# Shaping a nanobody against the toxin RelE

RelE is the toxin of a bacterial toxin-antitoxin pair, or addiction module. The site considered here is a largely helical surface, where leucines lie among charged and polar side chains, with strands along one side.

Target sequence: MQCTLRYTSHALKDLEQLDKKMTKRILDKLDWFVAQVQPLSFAKKLKNSDLGTYRFRVGDYRILFDIEENTSKVSILMILRIKHRKEAYGL

Starting nanobody: EVQLVESGGGLVQPGGSLTLSCAASGFTVSSYNMAWYRQAPGKKRELVAFILRSGVTYYMDSVKGRFTISRDNAKNSVYLQMNSLRAEDTAVYYCAAFNYSTNRTSWGQGTLVTVSS

All structures and outcomes here are computed rather than measured, with binding judged by how a structure predictor scores each variant's interface. Each trial alters the template, the best design so far. Numbering runs sequentially along each chain, following no antibody scheme.

## The three binding loops

Problem: What does N to G at position 103, in CDR3, do?

Solution: It brings a predicted loss. N103 hydrogen-bonds to RelE's S9 and H10 and rests against the latter, whereas the glycine variant cannot be placed reliably. The missing side chain may have steadied the loop.

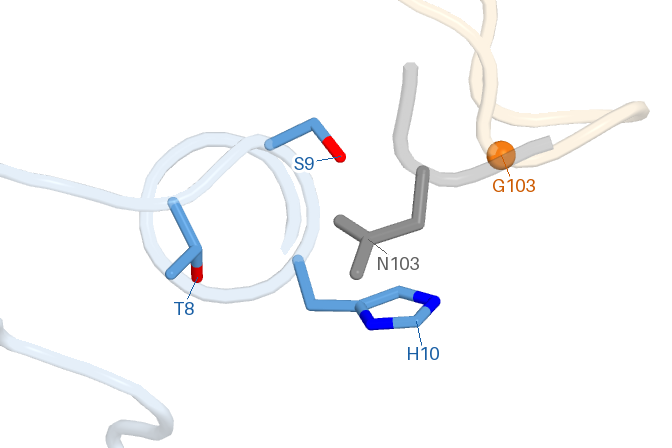
N to G at position 103 near target T8, S9 and H10, with the old side chain gray, the new orange and target residues blue. Only one of the repeated predictions is pictured each time, with dashes for its possible hydrogen bonds; the text follows the consensus of the predictions, so the two can differ.

Problem: How does Y to K at position 100 fare?

Solution: Computed binding goes down sharply. Y100 lies against target K13, and with lysine the pose becomes uncertain. Repulsion between the two positive charges is a plausible cause.

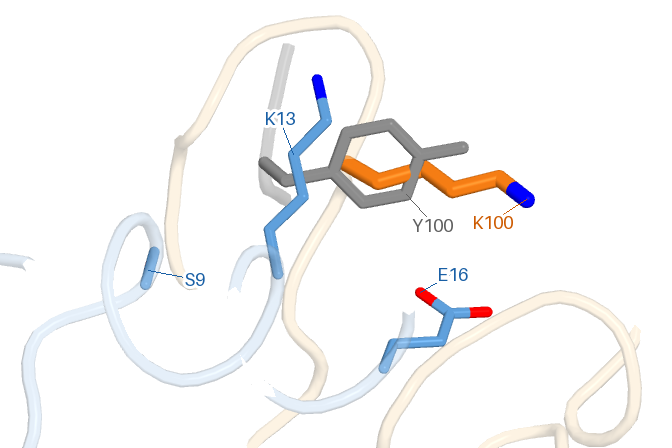
Y to K at position 100, beside target S9, K13 and E16.

Problem: What about V to D at position 56 with N to L at position 99?

Solution: The pair is inferior by the score. V56 in CDR2 touches target K20, while N99 only grazes target S9. With two replacements and no dependable pose, the cause stays open.

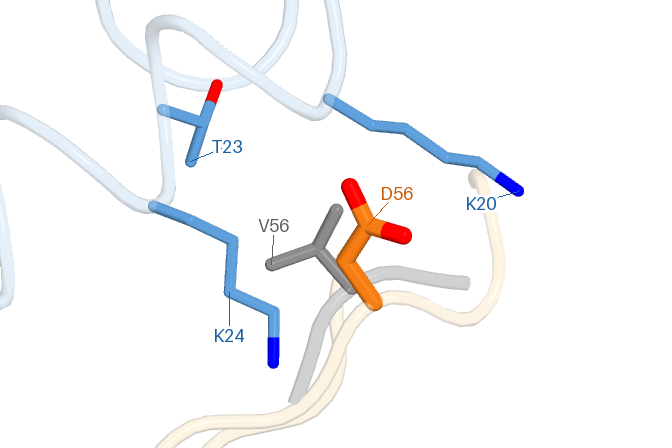
V to D at position 56, overlaid on the template's pose near target K20, T23 and K24.

Problem: In CDR1, what follows from N to D at position 33?

Solution: A large predicted loss follows. N33 sits against target L12, and the variant finds no convincing fit. Aspartate has nearly the same shape, so its charge, near that leucine and target E16, is the likely trouble.

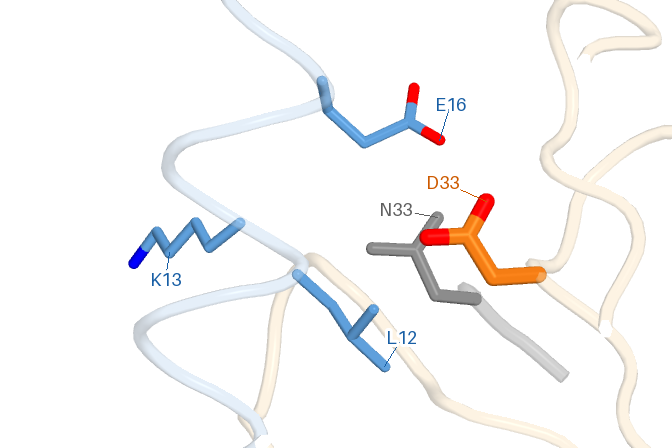
N to D at position 33, with target L12, K13 and E16.

Problem: How do V to N at position 56 and R to T at position 104 perform together?

Solution: They are far inferior by the score. In the template, V56 meets target K20 and the backbone of R104 hydrogen-bonds to target S9. The variant's placement is too doubtful to explain the result.

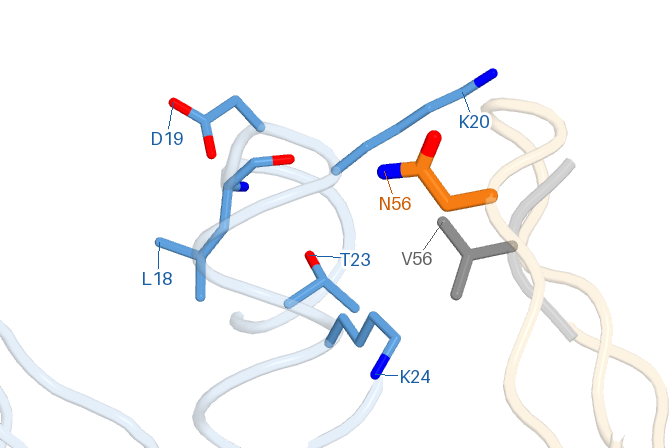
V to N at position 56, near target L18, D19, K20, T23 and K24.

Problem: What happens with F to L at position 50 and R to N at position 53?

Solution: Computed binding drops steeply. F50 spans RelE's Y7, L12 and L27, and R53 forms a salt bridge with its E16. No trustworthy pose remains, and the missing ring, the missing charge or both could be responsible.

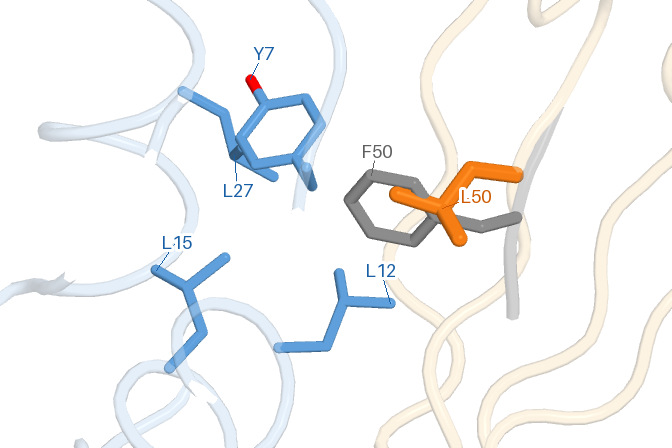
F to L at position 50, among target Y7, L12, L15 and L27.

## CDR3 and the start of the helix

Problem: Where do F to H at position 98 and N to D at position 99 lead?

Solution: They give a large predicted gain and enter the template. Like phenylalanine, H98 lies against target S9 and L12, but it also hydrogen-bonds to the serine. Position 99 still only brushes that serine, and binder R53 now sits near the like charge of target K13. A polar ring seems to suit this partly polar spot, though neither replacement is tested alone.

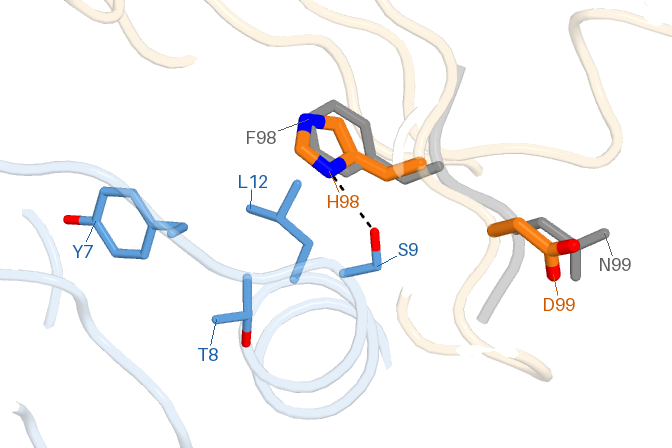
F to H at position 98 and N to D at position 99, with target Y7, T8, S9 and L12.

Problem: On this template, what does N to G at position 103 do?

Solution: Computed binding goes far down. N103 hydrogen-bonds to the backbone of target S9 and H10 and leans on the histidine. Glycine scarcely reaches either, and may also loosen the loop.

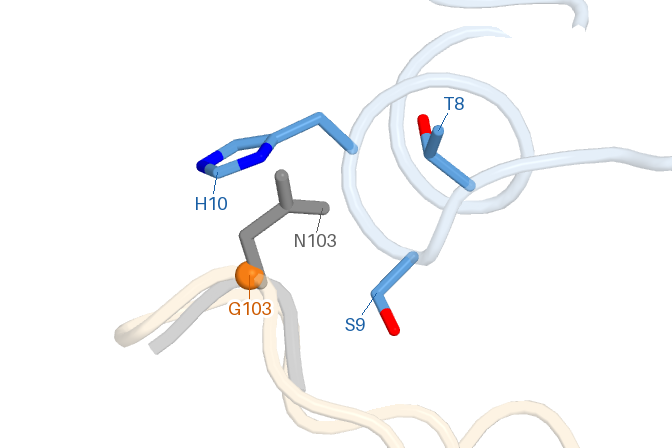
N to G at position 103, beside target T8, S9 and H10.

Problem: And Y to S at position 100?

Solution: Serine is superior by the score and is carried forward. Both residues touch target K13 and bond through their backbone to target H10, so the contacts do not explain the gain.

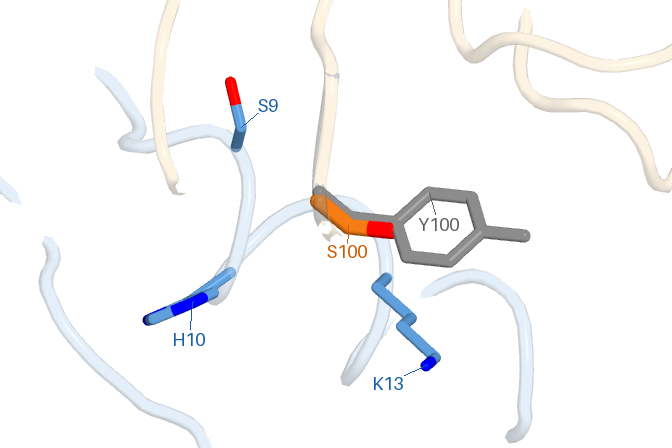
Y to S at position 100, near target S9, H10 and K13.

## CDR2 and the helical face

Problem: What is the effect of R to Q at position 53?

Solution: Computed binding is about level, and the template keeps arginine. Glutamine still rests on target E16 but forms no salt bridge, suggesting that the charge pair adds little overall.

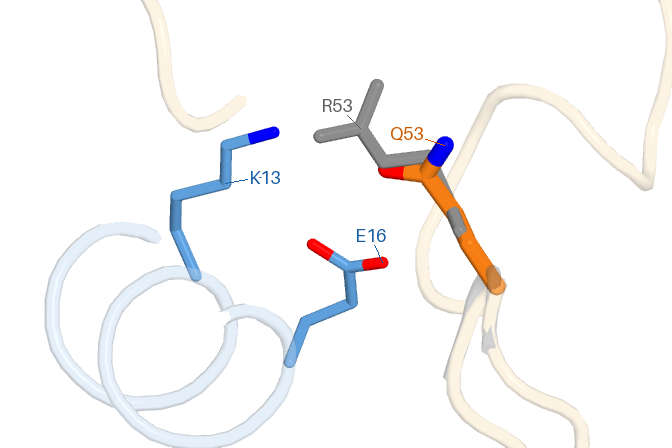
R to Q at position 53, with target K13 and E16.

Problem: How does Y to N at position 58 fare alongside T to N at position 105?

Solution: The predicted loss is large. Y58 touches target L27 and D31 and hydrogen-bonds to the aspartate, while the shorter N58 reaches only the leucine. Position 105 stays marginal. Binder N33 and L52 also lose leucine contacts, and new contacts with target K20 and E16 apparently fail to compensate. The tyrosine is the likelier cause, but is not isolated.

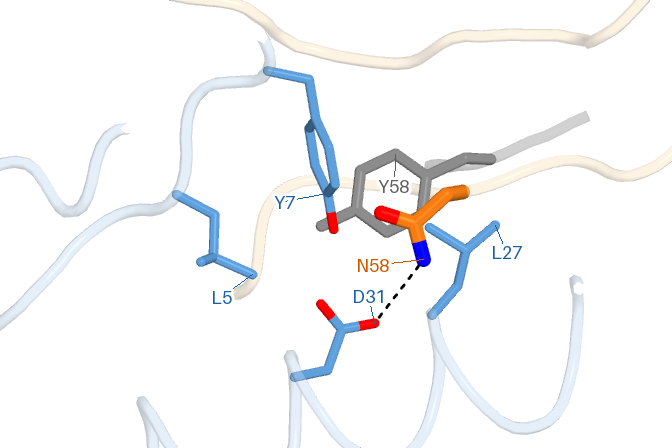
Y to N at position 58, near target L5, Y7, L27 and D31.

Problem: What comes of L to I at position 52?

Solution: The variant is far inferior by the score. L52 nestles against target L12, L15 and E16, whereas isoleucine yields no reliable pose. The two are similarly hydrophobic, so branching closer to the backbone probably spoils the fit.

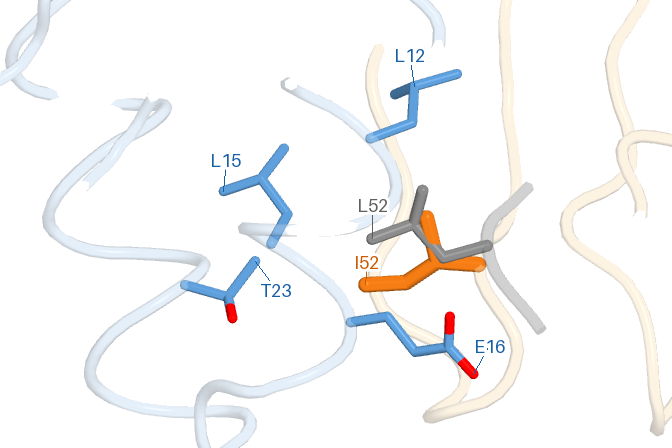
L to I at position 52, among target L12, L15, E16 and T23.

## CDR2 and CDR3 along the helix

Problem: What if S to T at position 101 accompanies N to G at position 103?

Solution: Computed binding is essentially unchanged, and the template stays. Glycine again gives up the bonds to target S9 and H10, while T101 grazes the histidine, where serine had no steady contact. Target S9 gains a hydrogen bond with binder T105 and loses one with D99. Glycine's cost seems to depend on the surrounding loop.

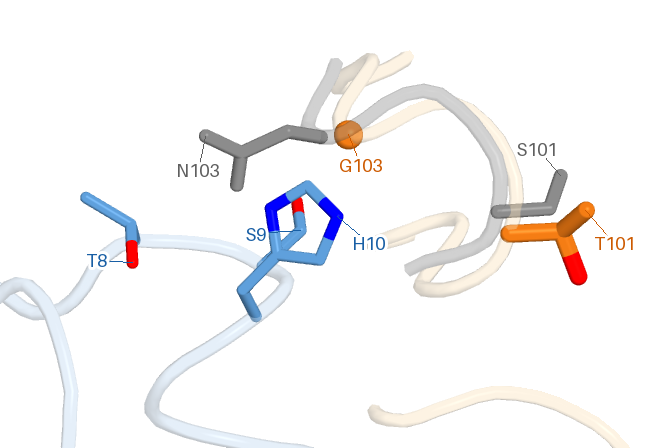
S to T at position 101 and N to G at position 103, with target T8, S9 and H10.

Problem: What about S to N at position 54 with N to L at position 103?

Solution: Computed binding goes up, and both join the template. N54 keeps serine's backbone bond to target K20, now packs against that lysine, and adds a bond to the backbone of target E16. L103 covers target S9 and H10 without asparagine's hydrogen bonds. CDR3 also loses backbone bonds there, but binder N33 and S100 gain bonds to target E16, and S100 to target K13. The benefit may lie in this wider rearrangement.

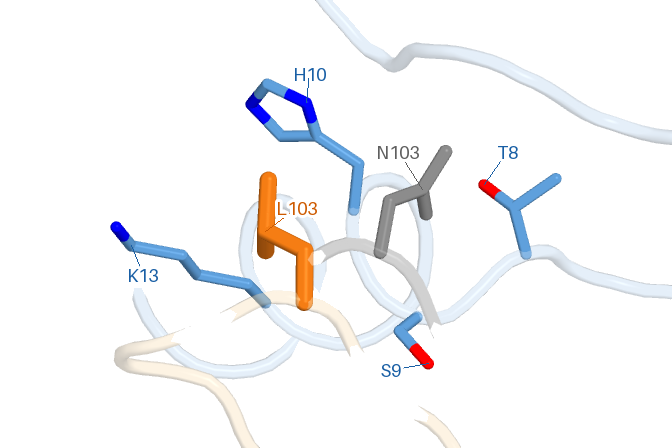
N to L at position 103, beside target T8, S9, H10 and K13.

Problem: How do H to L at position 98 and R to N at position 104 compare with the template?

Solution: They bring a heavy predicted loss. L98 still touches target S9 and L12 but loses histidine's hydrogen bond. Position 104, previously marginal, gains a backbone bond to that serine. In the framework, R45 loses its bond to target R6, and K64 its salt bridge with target D31. This fits a role for the histidine without proving it.

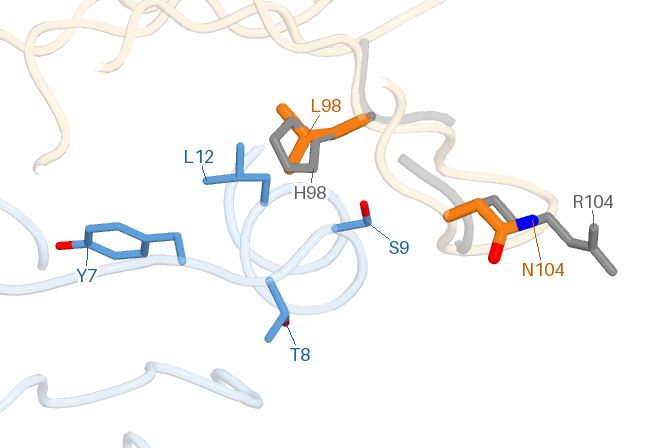
H to L at position 98 and R to N at position 104, near target Y7, T8, S9 and L12.

Problem: What results from L to F at position 52 with R to L at position 104?

Solution: Computed binding falls a long way. F52 keeps target L12 and L15 but trades E16 for T23, and L104 gains a backbone bond to target S9. Despite some new bonds elsewhere, binder N54 loses its bonds to target E16 and K20, and R45 its bond to target R6. The bulkier ring may displace CDR2.

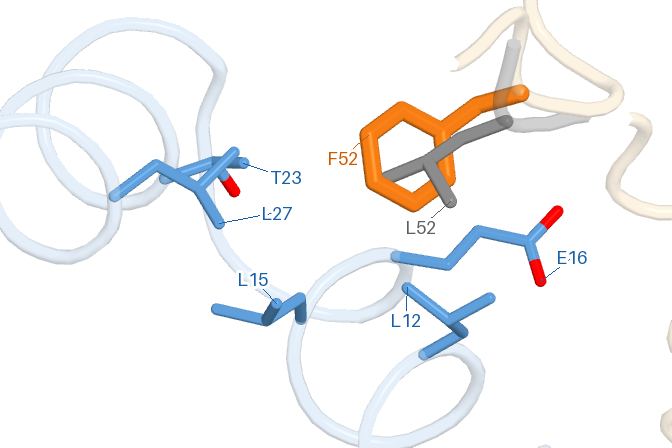
L to F at position 52, among target L12, L15, E16, T23 and L27.

## The whole interface

The best design, far superior to the start by the score and confidently modelled, carries N54, H98, D99, S100 and L103.

Its sequence: EVQLVESGGGLVQPGGSLTLSCAASGFTVSSYNMAWYRQAPGKKRELVAFILRNGVTYYMDSVKGRFTISRDNAKNSVYLQMNSLRAEDTAVYYCAAHDSSTLRTSWGQGTLVTVSS

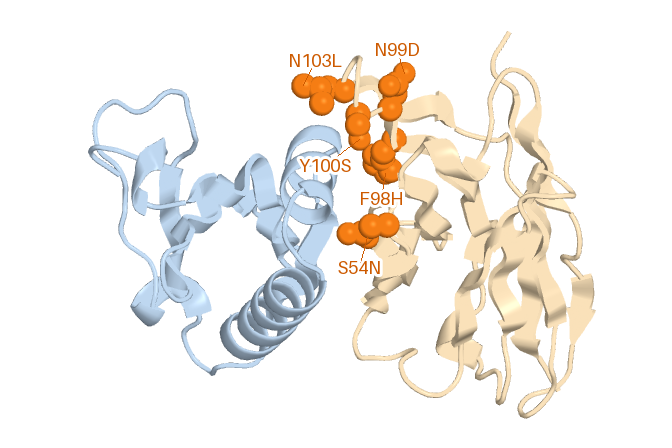
The final complex, with RelE pale blue, the nanobody pale orange and side chains that differ from the start as orange spheres.

The predictions favor a closely fitted hydrophobic center over RelE's Y7, L12, L15 and L27: phenylalanine at binder position 50, leucine at 52, and a tyrosine at 58 that also bonds to target D31. Around it they favor neutral polar side chains, with N33, N54 and S100 bonding to target E16 and H98 to target S9, while leucine serves at 103. Support for the choices at 50, 54, 58 and 98, and for D99 and L103, comes from paired replacements.

They disfavor aspartate at 33, lysine at 100, isoleucine and probably phenylalanine at 52, and glycine at 103, which at best breaks even.